The starting design is a 67-residue minibinder that lays two helices against a helical surface of its target, a DUF7344 domain-containing protein from Haloprofundus. All structures and binding effects described here are computed rather than measured, and experiments might show otherwise.

Target sequence: MSSVRTPLDAENEPTLTELFDALADERRRRILDAVERADPRLPVALLANALAPDDADEDDVRTLRVSLVHSHLPRLDDAGLLSYDRDDRVVSSTPTTTRALSVVDAGREVPR

Starting binder sequence: SNFTKEEAARVIQAGLEFLLSAAKAMTPEEIDEALTLFARFSHSLDPGLDVAEVKREARAEVEKVLN

In the binder's first helix, Glu7 and Arg10 rest against target Gly107, Val11 meets target Val103 and Val104, and Phe18 and Leu19 reach target Val103 and Leu16, respectively. The second helix runs along target Thr17, Phe20, Asp21, Leu23, Ala24 and Arg29. Each mutant is made from, and compared with, the best design so far, called the template. Substitutions always refer to the binder.

Glu33→Thr is predicted to leave binding essentially unchanged. Both side chains touch target Thr17 from the second helix, which suggests that this contact needs neither the length nor the charge of glutamate. The template keeps Glu33.

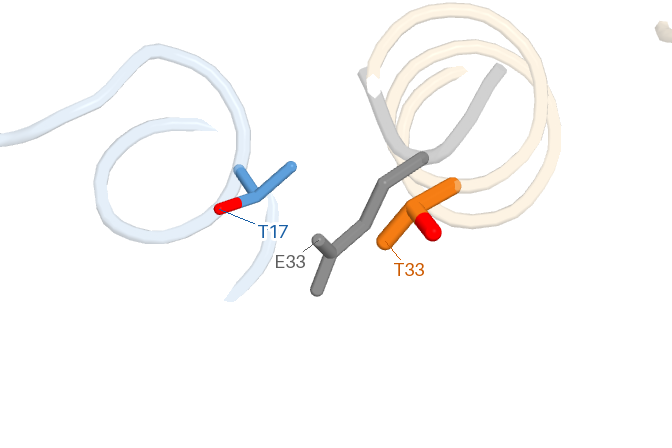
Glu33→Thr beside target Thr17, with the old side chain in gray, the new one in orange and the target residue in blue. Throughout, dashed lines are the polar contacts of just the one model drawn; the text counts only contacts that most of the models share.

Val11→Lys is expected to reduce affinity sharply. Valine sits against target Val103 and Val104, whereas the lysine mutant cannot be placed on the target with confidence. A likely reason is that a long, charged side chain would have to shed water in a nonpolar site with little to compensate. Val11 stays.

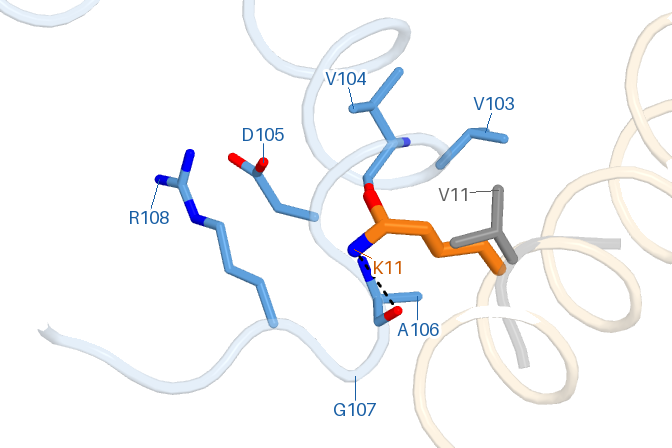
Val11→Lys with the target segment from Val103 to Arg108.

Arg40→Met has no appreciable effect on predicted affinity. The salt bridge to target Asp21 disappears and methionine finds no lasting partner, while the backbone of binder Ala34 gains a hydrogen bond to target Thr17. Either the ion pair contributes little, as is common for those exposed to water, or the new bond offsets its loss. The substitution is not adopted.

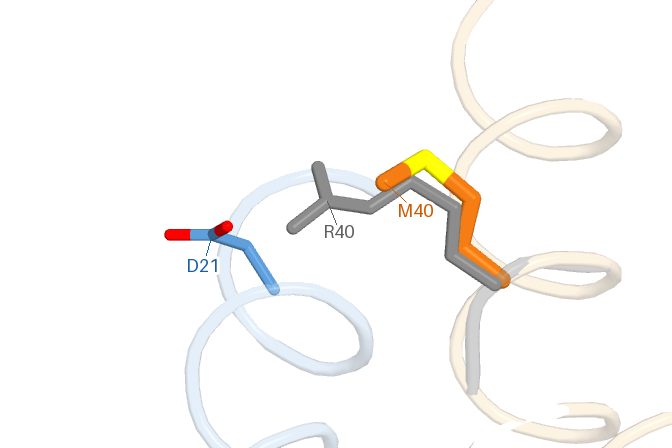
Arg40→Met next to target Asp21.

Glu7→Leu is predicted to weaken binding greatly. Glutamate lies against target Gly107, and no reliable bound arrangement emerges for the mutant. With target Arg108 close by, the site may prefer an acidic or polar side chain, although the contacts do not establish this. Glu7 is retained.

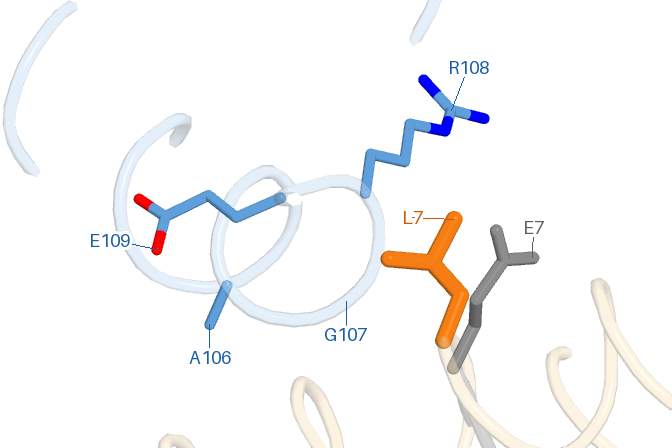
Glu7→Leu, with the mutant laid onto the template's pose, near target Ala106, Gly107, Arg108 and Glu109.

Phe3→Arg is predicted to diminish binding. From the binder's N-terminal loop, the phenyl ring leans on target Val104 and Arg108. The mutant's placement is uncertain, but arginine would plausibly cover the valine less well and bring a positive charge near another. The template is unchanged.

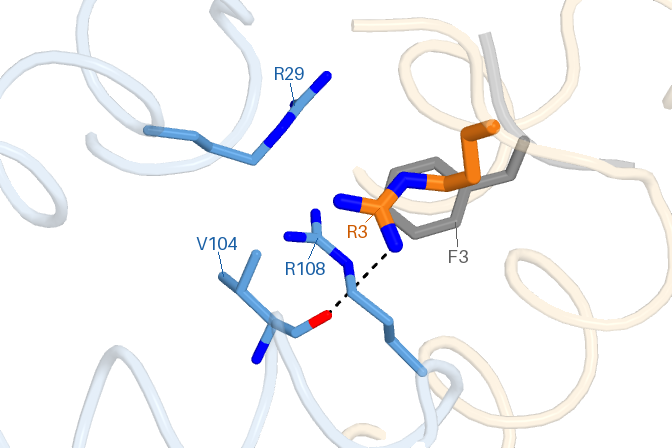
Phe3→Arg among target Arg29, Val104 and Arg108.

With Leu19→Val, affinity is expected to stay about the same. Leucine touches target Leu16, and the shorter valine touches target Phe20 instead. One nonpolar contact appears to stand in for the other, and the template keeps leucine.

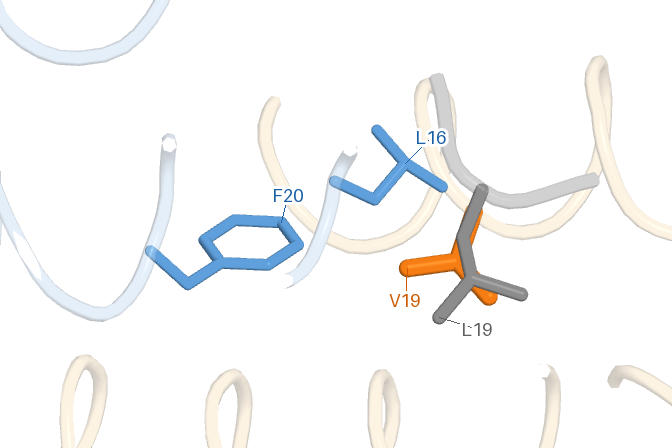
Leu19→Val with target Leu16 and Phe20.

Leu19→Ile is also predicted to be neutral for binding. Isoleucine reaches both Leu16 and Phe20 of the target, and binder Ser1 now touches and hydrogen-bonds to target Glu26. Added contacts therefore do not necessarily improve a design. Position 19 seems to accept aliphatic side chains of several shapes, and Leu19 remains.

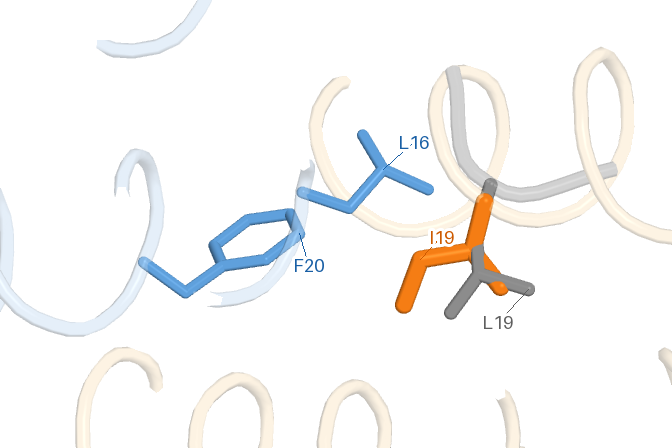
Leu19→Ile with target Leu16 and Phe20.

Asn2→Arg makes little difference to predicted binding. Asparagine only grazes target Glu26, and arginine forms no persistent contact despite its complementary charge. This end of the binder may be too mobile or too exposed to hold a salt bridge from position 2. Asn2 is kept.

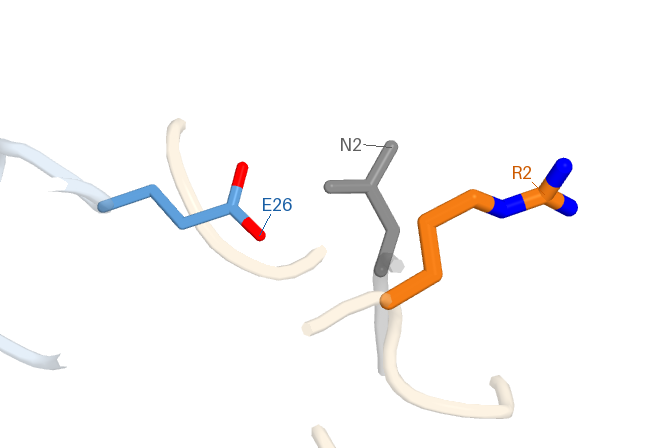
Asn2→Arg near target Glu26.

Phe18→Leu is expected to enhance affinity greatly. Phenylalanine contacts target Val103, whereas leucine settles against target Leu16, which binder Leu19 and Met26 also touch. Since both side chains are hydrophobic, the gain probably comes from shape: the smaller, branched leucine may fit between the helices more easily than a rigid ring. This mutant becomes the template.

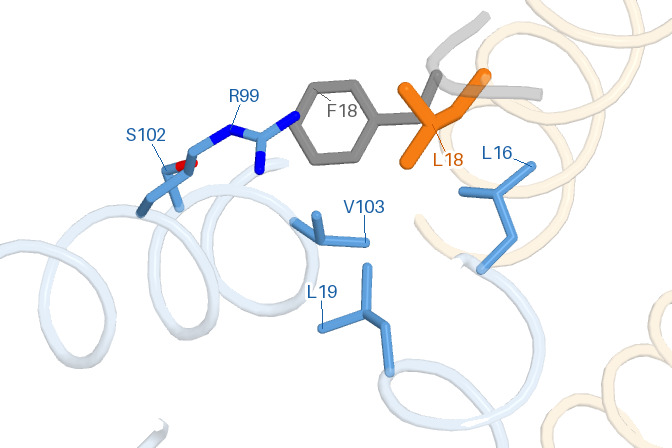
Phe18→Leu amid target Leu16, Leu19, Arg99, Ser102 and Val103.

Leu37→Ala is predicted to strengthen binding. In the current template, this leucine spans target Thr17, Phe20 and Asp21, while alanine touches only Thr17. The lost contacts do not themselves explain an improvement. One possibility is that leucine crowds the target helix or shields the charge of Asp21 from water, and alanine's high helix propensity may also help. Ala37 is carried forward alongside Leu18.

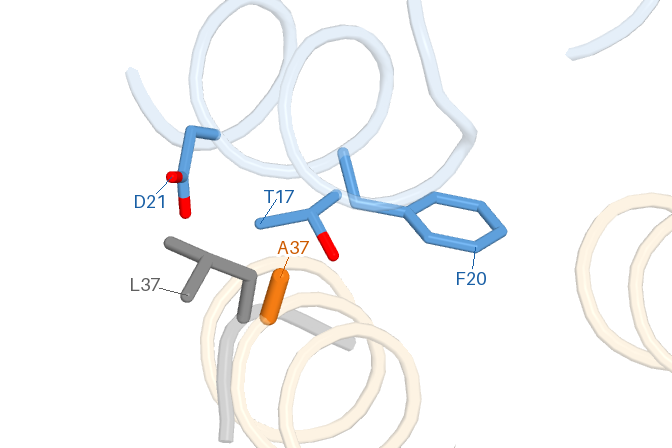
Leu37→Ala opposite target Thr17, Phe20 and Asp21.

Glu7→Ile is expected to reduce affinity. Isoleucine preserves the contact with target Gly107, but binder Phe3 leaves target Val104, while binder Leu45 comes against target Arg29. As with leucine earlier, a nonpolar side chain seems ill suited to this position, here perhaps because it unsettles the neighbouring loop. The template retains glutamate.

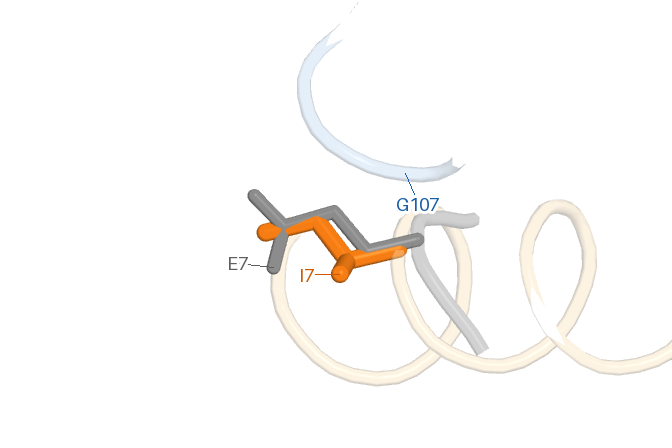
Glu7→Ile beside target Gly107.

Ser1→Tyr is predicted to diminish binding. In the template, serine hydrogen-bonds to target Glu26, whereas tyrosine merely lies against that residue. Exchanging a polar bond for contact between a bulky aromatic residue and a charged surface is probably a poor trade, and Ser1 stays.

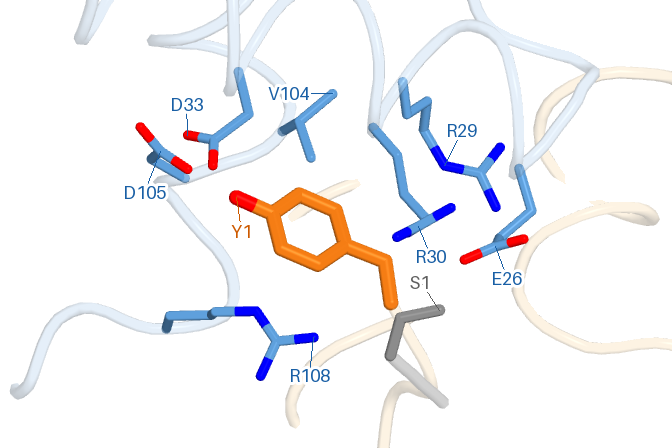
Ser1→Tyr with target residues including Glu26, Arg29, Arg30 and Arg108.

Phe41→Asn is predicted to weaken binding severely. The ring lies across a hydrophobic patch formed by target Phe20, Leu23, Ala24 and Val103. Asparagine still reaches Phe20, Leu23 and Ala24 but loses Val103. Its small amide presumably covers less of the patch and places polar atoms among side chains that cannot hydrogen-bond to them. Phe41 is retained.

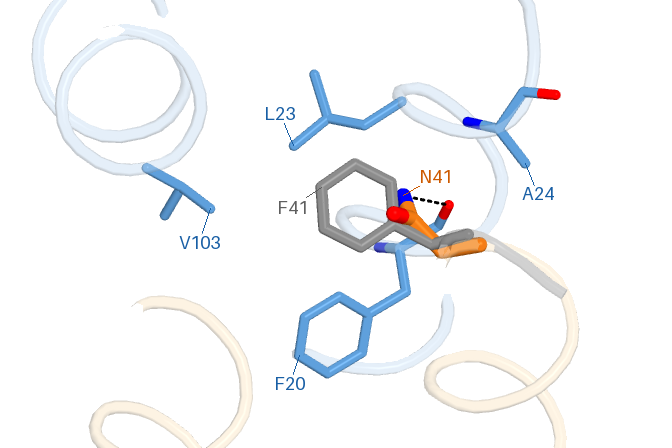
Phe41→Asn facing target Phe20, Leu23, Ala24 and Val103.

Glu7→Leu, now made in the Phe18→Leu/Leu37→Ala template, is expected to reduce affinity. Leucine contacts target Arg108 in place of Gly107, and binder Arg10 loses its hydrogen bond to the Gly107 backbone. Binder Phe3 and Val11 also part from target Val104 and Val103, respectively, although binder Leu45 gains contact with target Arg29. The pattern suggests that glutamate helps keep this end of the binder seated, beyond its own modest contact. The substitution is again set aside.

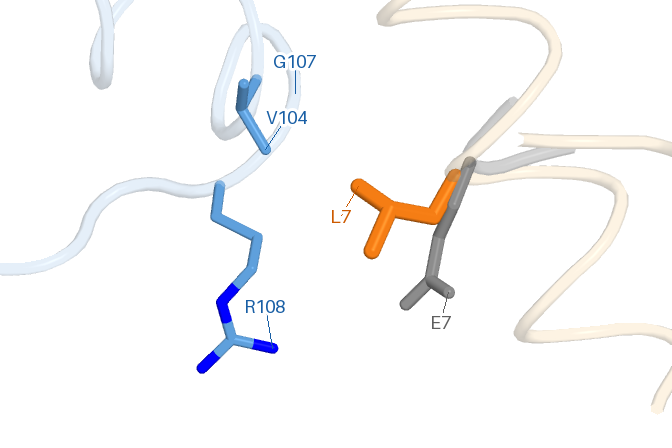
Glu7→Leu with target Val104, Gly107 and Arg108.

Gly15→Trp is predicted to weaken binding. Glycine scarcely reaches target Phe20 and Val103, while tryptophan contacts both, along with target Leu19, Leu23 and Ala100. Elsewhere, binder Val11 gains target Gly107 and binder Ala37 gains target Phe20. However, binder Val11 and Phe41 both lose target Val103, and binder Met26 loses target Leu16. The large indole may act as a wedge, making its own contacts at the expense of its neighbours' fit. Gly15 remains.

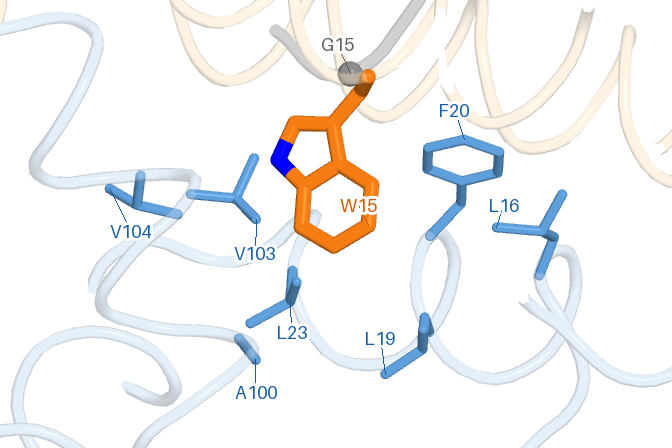
Gly15→Trp among target residues including Leu19, Phe20, Leu23, Ala100 and Val103.

Phe41→Tyr is expected to leave affinity much as it is. Tyrosine keeps target Phe20, Leu23 and Ala24 but loses Val103. Binder Leu18 shifts from target Leu16 to Val103, while binder Val11 and Met26 lose target Val103 and Leu16, respectively. Because tyrosine and asparagine both give up Val103 with very different results, an aromatic ring over the rest of the patch probably matters more than that particular contact. The template keeps Phe41.

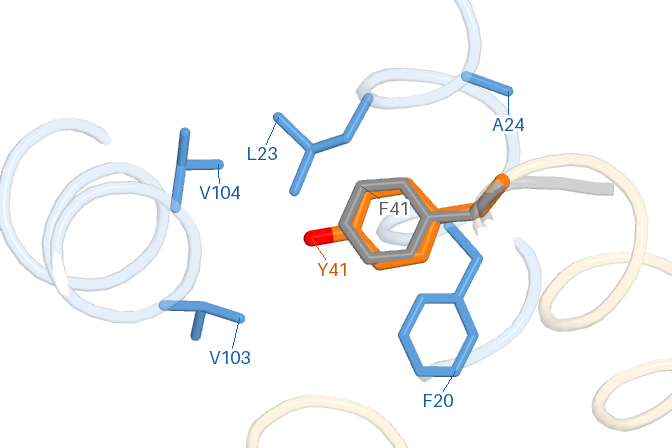
Phe41→Tyr facing target Phe20, Leu23, Ala24, Val103 and Val104.

The best design overall is Phe18→Leu/Leu37→Ala. Together these substitutions are predicted to boost binding greatly over the starting design, and the interface is modelled with confidence.

Final binder sequence: SNFTKEEAARVIQAGLELLLSAAKAMTPEEIDEALTAFARFSHSLDPGLDVAEVKREARAEVEKVLN

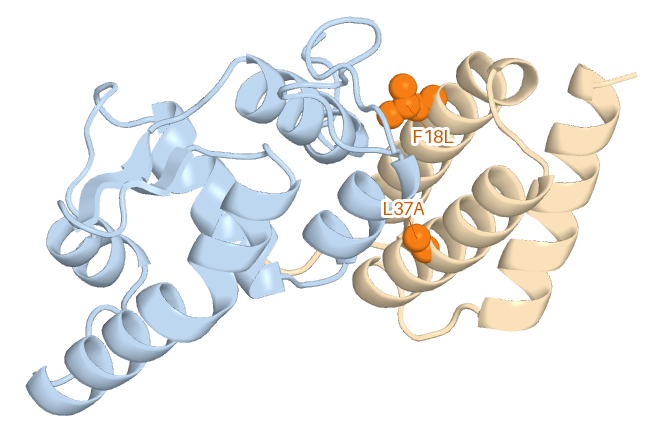
The whole final complex, with the target in pale blue, the binder in pale orange and the side chains of binder Leu18 and Ala37 as orange spheres.

The predictions favor a binder that covers this target's hydrophobic surface with side chains of well-matched size. Binder position 41 calls for an aromatic ring, phenylalanine or tyrosine, over target Phe20, Leu23 and Ala24, and position 11 for a compact nonpolar residue such as valine against target Val103 and Val104. Smaller residues are preferred nearby in the binder: leucine over phenylalanine at 18, facing target Leu16, alanine over leucine at 37, facing target Thr17, and glycine over tryptophan at 15.

Around this core, the predictions favor keeping binder Phe3 on target Val104, binder Ser1 hydrogen-bonded to target Glu26, and binder Glu7 beside target Gly107, where binder Arg10 bonds to the backbone. Binder positions 2, 19, 33 and 40 tolerate the substitutions tried, while Arg10, Met26, Ala34, Phe38 and Ser44 make contacts whose importance is untested. The changes to avoid, as modelled, are a positive charge at 3 or 11, a small polar side chain at 41, a branched hydrophobic one at 7, and a bulky ring at 1, 15 or 18, even where it would touch more of the target.